The target is mitochondrial ATP synthase subunit 5 from Mucoromycotina, possibly just one domain of it.

Target sequence: MARAYATAAQTVQVPLVLHGIDGRYATALYTAAAKKQVLETVETELKQVSAIVSKDNGVQNFLHNPTLNRDAKKEGIKFVLKSGKYSELTQNLFQTLAENGRLSETLKIIDSYTQLMIAHRGELPVTISSAKVGDT

Starting nanobody, numbered sequentially along the chain: QVQLQESGGGLVQAGGSLRLSCAGSGRDSQEKYMAWFRQAPGKEREFVSSINVKGGKPVYRDSVKGRFTIARDNAANAVYLQMNSLKPEDTAVYYCAADPTFTGEDYWGQGTQVTVSS

In silico complex, binder last:
């Protein structure tokens, strides 16, 4: 199969219609990750970011600090979230959030993406429950 | 291991209400999300609603928004789905699911039948 047809993007359906700024970022990320077939990789990385942010008031203060300029935020986010090891999409998300002054939305965006993934996984036609005989 | 048990299903006339409950048990209380799904005969399972158990805005399938409300009770380790203004197309088996930690694997209940007669 040609890589031009490695095309989850041509069959990409976003499972929920999410609204608000956090929903828009999460939906764009979901769409891009589906096209690159890295939905789960991005989810795992975002859960790691969420864990870092949730544990550390200094990180939270950094994300919400209105007085840092965008260049300082773009550089600082790499150290604060240890994001250099993440996939291109996850790194680009945080660079875009820093550039657009949206780092304070980080936890909401991660929450929205996770809820897209919950809907995505739950609507797959895979039956693995022992209460169901392989076919529904 | 997490075990989920749904209850509160039944037969109701169109326009009526039901409240579904999903009680969780087991050693892993670190779920961050709980969700409701439903499956009608001959159709694929579909998302209904989810909630972040640590806070955050609940999310709904568009067709139930404004009619269904998801809520949680962390002390009881339970999630509820209040279903108002029920329609025959809401007839399905309703499943509760939990998304444990970072694995992406979900835990599922056995389901509870909701039947809405016209």
């Amino acid at each position: 199969m040609a890589r031009a047809y490695a095309t989850a993007a041509q069959t990409v359906q976003v499972p929920l219609v999410l609204h608000g700024i956090d929903g828009r970022y999460a939906t764009a990320l979901y769409t891009a990750a589906a096209k690159k077939q890295v939905l789960e990789t991005v989810e795992t990385e975002l859960k790691q970011v969420s864990a870092i942010v949730s544990k550390d008031n200094g990180v939270q203060n950094f994300l919400h600090n209105p007085t840092l300029n965008r260049d300082a935020k773009k550089e600082g986010i790499k150290f604060v979230l240890k994001s250099g090891k993440y996939s291109e999409l996850t790194q680009n998300l945080f660079q875009t959030l820093a550039e657009n002054g949206r780092l304070s939305e980080t936890l909401k965006i991660i929450d929205s993406y996770t809820q897209l993934m919950i809907a995505h996984r739950g609507e797959l036609p895979v039956t693995i429950s022992s209460a169901k005989v392989g076919d529904t | 291991q997490v075990q989920l048990q749904e209850s509160g299903g039944g037969l109701v006339q169109a326009g009526g209400s039901l409240r579904l409950s999903c009680a969780g048990s087991g050693r892993d209380s670190q779920e961050k999300y709980m969700a409701w799904f439903r499956q009608a005969p001959g159709k694929e399972r579909e998302f209904v609603s989810s909630i972040n158990v640590k806070g955050g805005k609940p999310v709904y399938r568009d067709s139930v928004k404004g009619r269904f409300t998801i809520a949680r009770d962390n002390a009881a380790n339970a999630v509820y789905l209040q279903m108002n203004s029920l329609k025959p197309e809401d007839t399905a088996v309703y499943y509760c699911a939990a998304d444990p930690t970072f694995t992406g694997e979900d835990y599922w209940g056995q389901g509870t039948q909701v039947t809405v007669s016209s």

All structures and binding changes here are a model's predictions, not laboratory measurements.

## Candidate 1

What do Y33P and F102W do to the starting design, the current lead? The binder's Y33, in CDR1, hydrogen-bonds to target D111 and rests against D111, T114, Q115 and I118. Its F102, in CDR3, touches target K47.

Result: By the model, this candidate is much less likely to bind, and both mutations are dropped. No reliable binding arrangement emerges. Proline lacks tyrosine's broad ring and hydroxyl, a plausible cause, though tryptophan may contribute.

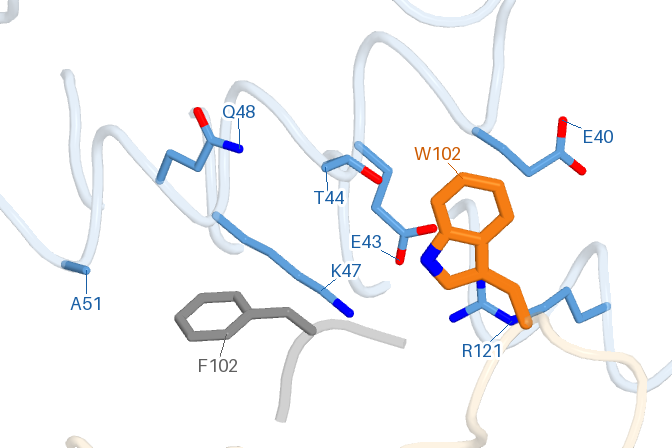
F102W near target E43, K47 and R121, with the old side chain gray, the new one orange and target residues blue. Throughout, dashed lines are the polar contacts of just the one model drawn; only those that persist from model to model count as bonds in the text.

## Candidate 2

How does the lead respond to S50R and D106T? S50, in CDR2, hydrogen-bonds to target Q115, while D106, in CDR3, grazes target R121.

Result: The predicted chance of binding falls sharply, so the lead stays. The model cannot place the binder with confidence. Arginine may be too long for serine's space.

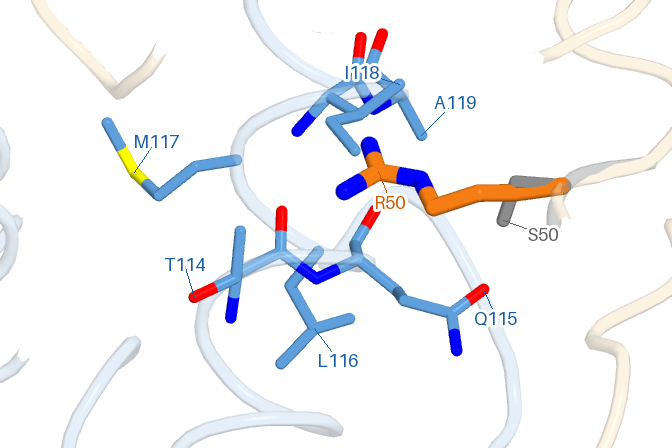
S50R near target Q115, I118 and A119.

## Candidate 3

What happens with Y33W and S50D? Both original residues touch target Q115, and Y33 also holds target D111.

Result: Binding becomes far less likely in the model, and neither mutation is kept. There is no dependable complex to inspect. Tryptophan is aromatic but lacks the hydroxyl, and aspartate may bury an unpaired charge.

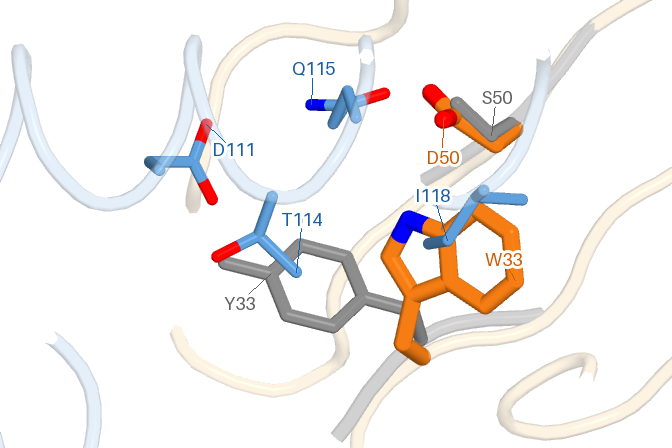
Y33W and S50D beside target D111, Q115 and I118.

## Candidate 4

How do Y33N, I51K and F102Y fare together? Y33 lies along the target helix from D111 to I118, I51 in CDR2 brushes target Q115, and F102 meets target K47.

Result: The model rates this candidate much less likely to bind, leaving the lead unchanged. Its placement is uncertain. Asparagine probably covers too little of the helix, but any of the mutations could be responsible.

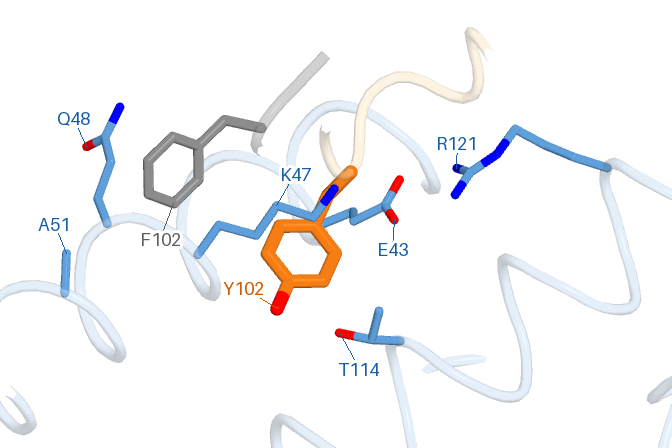
F102Y near target E43, K47 and R121.

## Candidate 5

What follows from S50T and T101D? S50 hydrogen-bonds to target Q115, and T101, in CDR3, makes a backbone-mediated hydrogen bond with target K47.

Result: Binding is predicted to be less likely, and the pair is discarded. T50 touches Q115 without the hydrogen bond, and D101 only skims K47. Threonine's extra methyl may keep its hydroxyl from lining up.

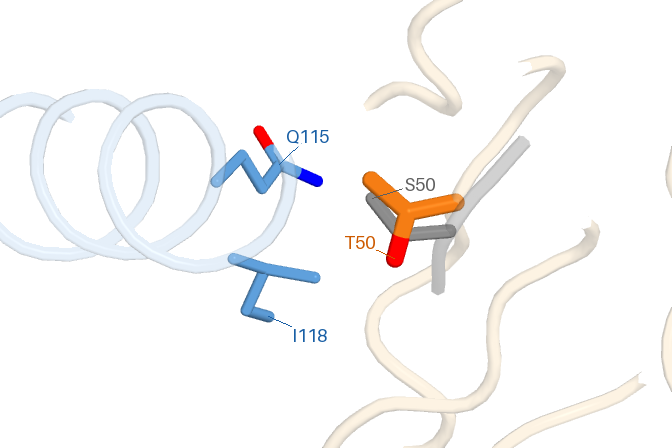
S50T beside target Q115 and I118.

## Candidate 6

What is the effect of Y33H and S50Q? The original side chains hydrogen-bond to target D111 and Q115, respectively.

Result: This candidate is far less likely to bind, by the model, and the lead holds. No trustworthy arrangement appears. Both replacements can form hydrogen bonds, but histidine may fall short and glutamine may overreach.

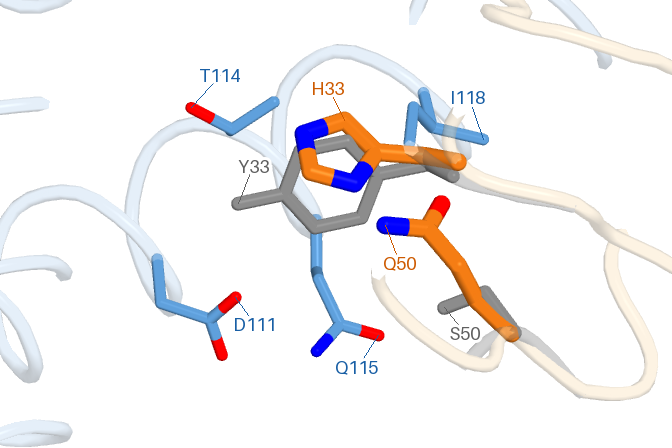
Y33H and S50Q beside target D111, T114 and Q115.

## Candidate 7

What do T101Y and G104R do in CDR3? T101 has its hydrogen bond with target K47, and G104 lies at the fringe of target R121.

Result: The model finds this candidate more likely to bind, and it becomes the current lead. Neither new residue touches the target consistently. Instead, the binder's F102 leaves K47 for target I118 and R121, and its T103 settles against R121. The gain may come from reshaping the loop, with neither mutation separately credited.

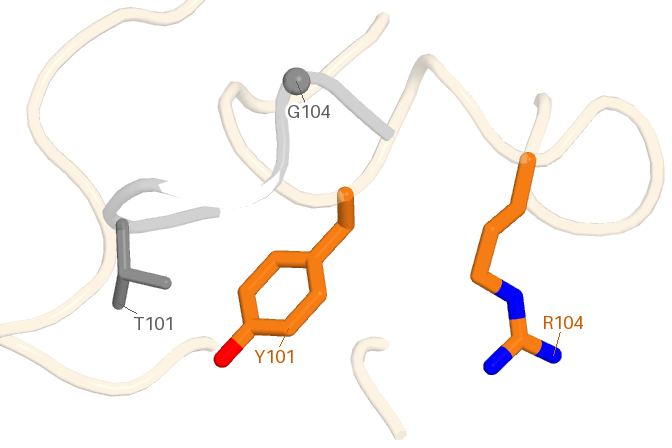
T101Y and G104R, with no target residue close enough to be drawn.

## Candidate 8

How does CDR3 respond to P100L, F102D and T103L? P100 has no lasting target contact, F102 sits against target I118, R121 and G122, and T103 leans on R121.

Result: The modelled likelihood of binding drops, and the lead is retained. The binder shifts: D102 loses contact, L100 grazes R121, and L103 and Y101 meet target E40 and K47, respectively. A small, charged aspartate probably cannot replace a ring on the greasy I118 surface.

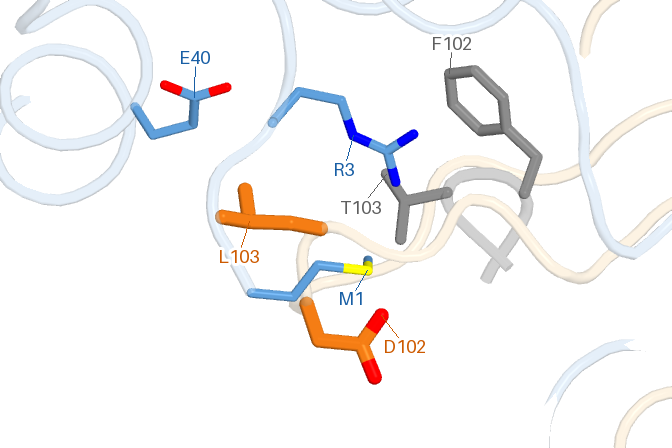
T103L and F102D with target M1, R3 and E40.

## Candidate 9

What comes of T103L and D106Y? T103 rests on target R121, while D106 makes no regular target contact.

Result: By the model, binding is much less likely, so neither is adopted. In a shifted complex, Y106 hydrogen-bonds to the target's I118 backbone and covers I118, R121 and G122. L103 loses contact, the binder's F102 leaves I118 and R121, and its D99 loses a salt bridge to R121. Tyrosine seems to compete for an occupied patch.

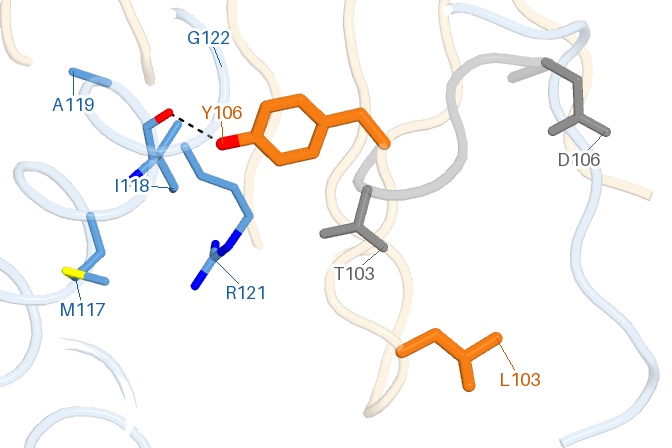
D106Y and T103L with target I118, R121 and G122.

## Candidate 10

How do F102D and E105D compare with the lead? F102 covers target I118, R121 and G122, and E105, also in CDR3, touches target V126.

Result: The candidate is predicted less likely to bind and is set aside. The binder moves, neither aspartate keeps a contact, and T103 leaves target R121. Removing the ring may again unseat the loop.

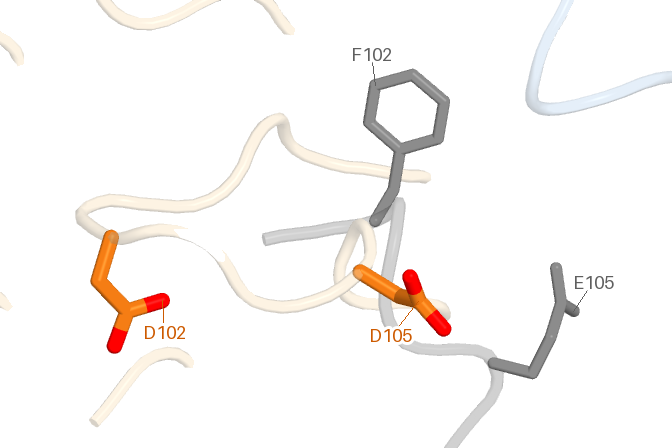
F102D and E105D, with no target residue near enough to appear.

## Candidate 11

What happens when S50V accompanies D106Y? S50 hydrogen-bonds to target Q115, and D106 has no consistent target partner.

Result: The model makes binding less likely, and the lead stands. V50 touches target Q115 and I118 but has no hydroxyl. Y106 again takes the patch around I118 and R121, which F102 and T103 vacate. The binder's R104 gains a salt bridge to target E40, apparently too little compensation.

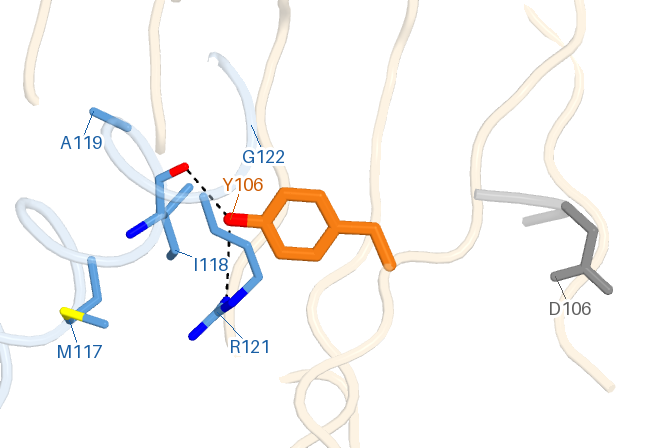
D106Y beside target I118, R121 and G122.

## Candidate 12

What do Y33P and V59T do together? Y33 spans target D111 to I118, and V59, in CDR2, nestles against target L18 and Q115.

Result: Predicted binding is far less likely, and both are rejected. The model settles on no convincing complex. Proline is the shared suspect with candidate 1, though polar threonine may also suit L18 poorly.

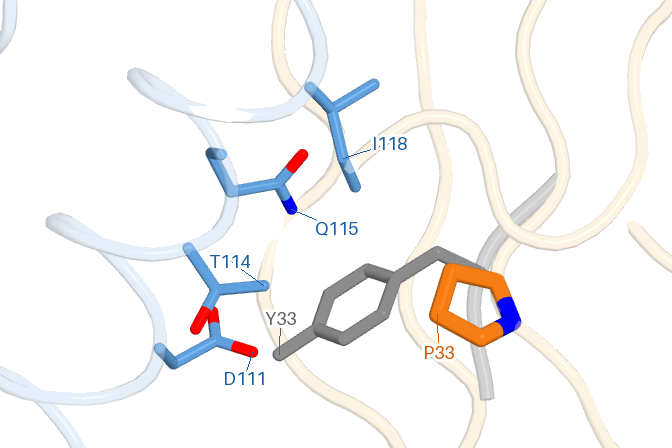
Y33P beside target D111, T114, Q115 and I118.

## Candidate 13

How does the lead respond to V53L, K57R and Y101K? V53, in CDR2, and Y101 have no persistent target contacts. K57, also in CDR2, just reaches target H19 and Q115.

Result: This candidate is more likely to bind, by the model, and takes over as lead with all three mutations. R57 forms salt bridges with target D22 and D111, a hydrogen bond with S112 and a backbone hydrogen bond with Q115. L53 and K101 make no regular contact. Arginine's broad, charged tip can engage several partners, making it the likeliest contributor, though it is not tested alone.

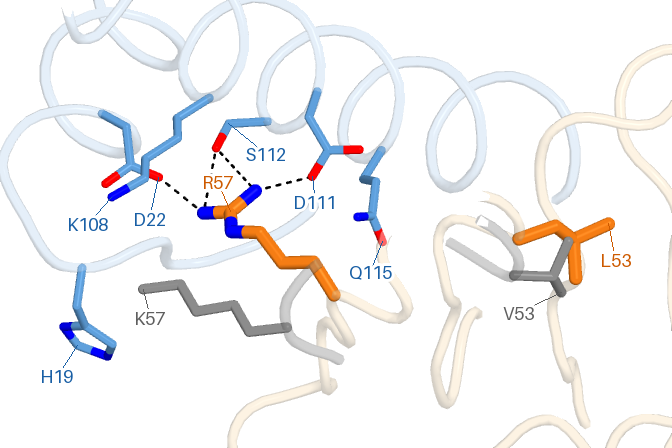
K57R and V53L with target D22, D111, S112 and Q115.

## Candidate 14

What follows from S50D, R57T and F102P? S50 hydrogen-bonds to target Q115, R57 bridges target D22 and D111, and F102 covers target I118 and R121.

Result: The model judges binding much less likely, so the lead remains. No arrangement is credible enough to read. Losing both arginine's charge and phenylalanine's ring could weaken separate parts of the interface.

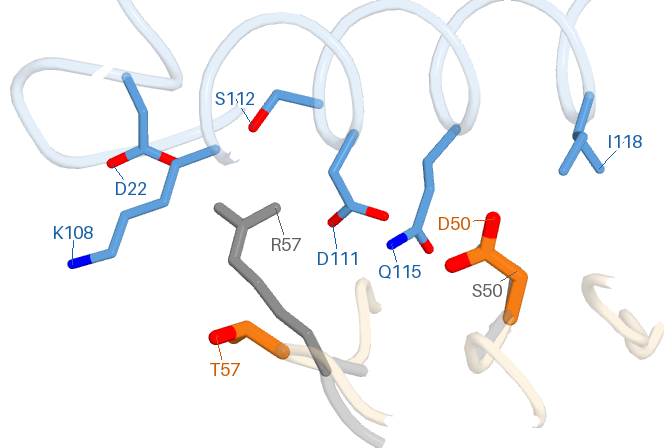
R57T and S50D near target D22, D111 and Q115.

## Candidate 15

What is the effect of R57L, P58I and D99T? R57 pairs with target D22 and D111, and P58, in CDR2, brushes target Q115. D99, in CDR3, touches target I118 and salt-bridges to R121, but lies near the like-charged E43.

Result: Binding is less likely according to the model, and none is carried forward. L57 keeps the backbone bond to Q115 and touches D111, I58 loses contact, and T99 retains only I118. The binder shifts, with F102 leaving its patch and framework W108 meeting target G122. Losing the salt bridges probably outweighs any relief near E43.

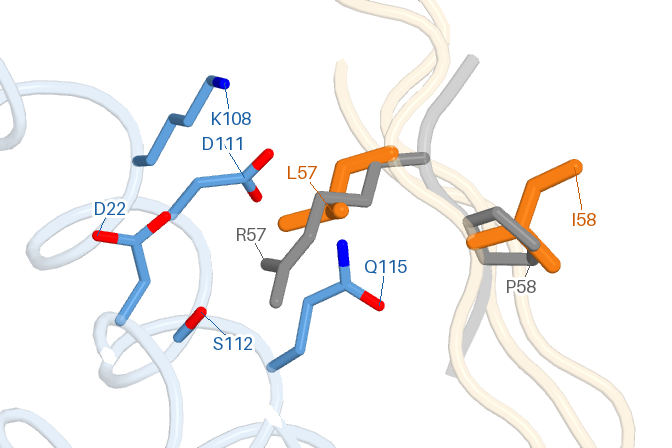
R57L and P58I with target D22, D111 and Q115.

## Candidate 16

How do Y33R, N52I and P58Y fare? Y33 and the CDR2 residue N52 both hydrogen-bond to target D111, while P58 skims target Q115.

Result: The predicted likelihood of binding falls steeply, and the lead is kept. R33 touches target T114 and I118 without pairing with D111. I52 lies against D111 and Q115, and Y58 makes no lasting contact. The lost hydrogen bonds to D111 are a likely cause.

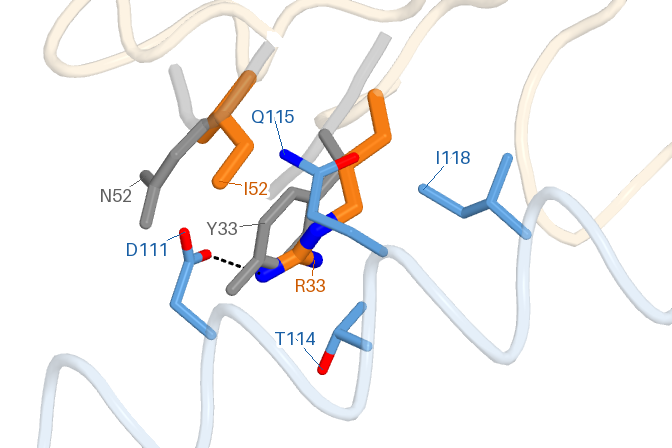
Y33R and N52I beside target D111, T114, Q115 and I118.

## Candidate 17

What do Y33M, V59I and F102E change? Y33 holds target D111, V59 touches target L18 and Q115, and F102 rests on target I118, R121 and G122.

Result: By the model, this candidate is far less likely to bind, and it is dropped. M33 keeps T114, Q115 and I118 but loses D111, while I59 preserves valine's contacts. E102 and T103 disengage as the binder shifts, and D99 gains a salt bridge to target K47. Removing both aromatic residues probably costs more than that returns.

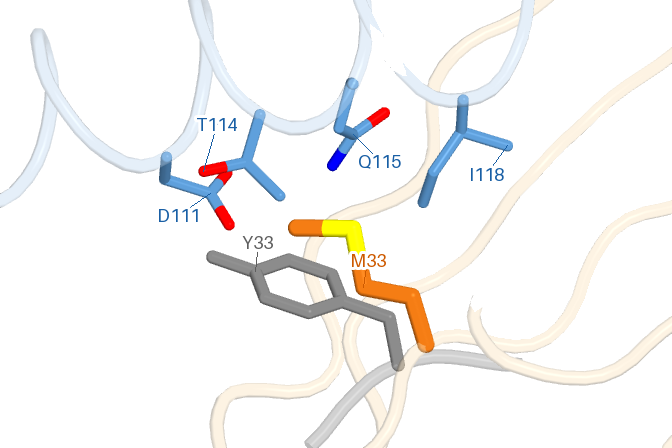
Y33M beside target D111, T114, Q115 and I118.

## Candidate 18

What happens with Y33A and A35D in CDR1? Y33 lies across target D111 to I118, and A35 lightly touches I118.

Result: Binding is much less likely in the model, and the lead is unchanged. No confident complex forms. Alanine would leave the helix uncovered, and aspartate would put a charge beside hydrophobic I118.

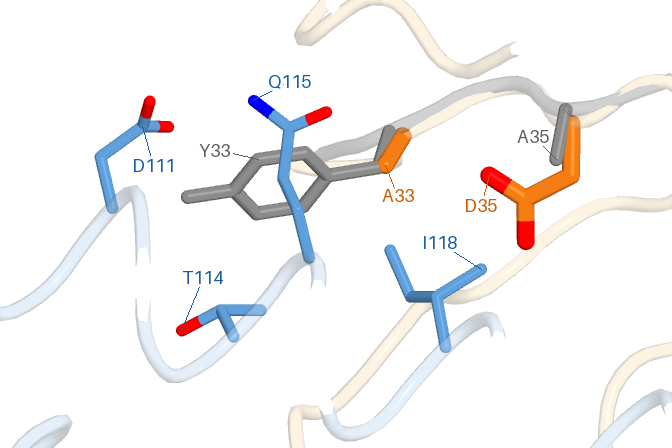
Y33A and A35D near target D111, Q115 and I118.

## The final design

The best design overall is candidate 13, carrying V53L, K57R, T101K and G104R relative to the start. The model rates it more likely to bind than the starting design and is confident in its interface.

Final sequence: QVQLQESGGGLVQAGGSLRLSCAGSGRDSQEKYMAWFRQAPGKEREFVSSINLKGGRPVYRDSVKGRFTIARDNAANAVYLQMNSLKPEDTAVYYCAADPKFTREDYWGQGTQVTVSS

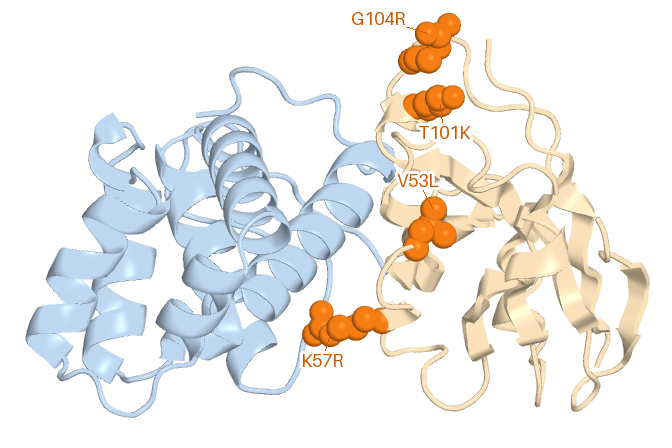
The final complex, with the target pale blue, the binder pale orange and the changed side chains as orange spheres.

## What this target wants

The predictions favor a binder that grips the target helix from D111 to G122. Because mutations always came in groups, the preferences at single positions are inferences.

Around target D111, they favor tyrosine at binder position 33 and asparagine at 52 as hydrogen-bond donors, with arginine at 57 reaching both D111 and D22. Beside target Q115, they favor a small serine at 50. Around target I118 and R121, they favor phenylalanine at 102, threonine at 103 and an acidic D99. The binder's V59 and framework F47 supply hydrophobic contact with target L18 and L16, respectively, while framework F37 and R45 meet target G122. These framework residues were never varied.

The predictions argue against replacing Y33, since every candidate that did so was far less likely to bind. They also disfavor larger or charged residues at 50, acids at 102, and a tyrosine at 106 that competes with F102.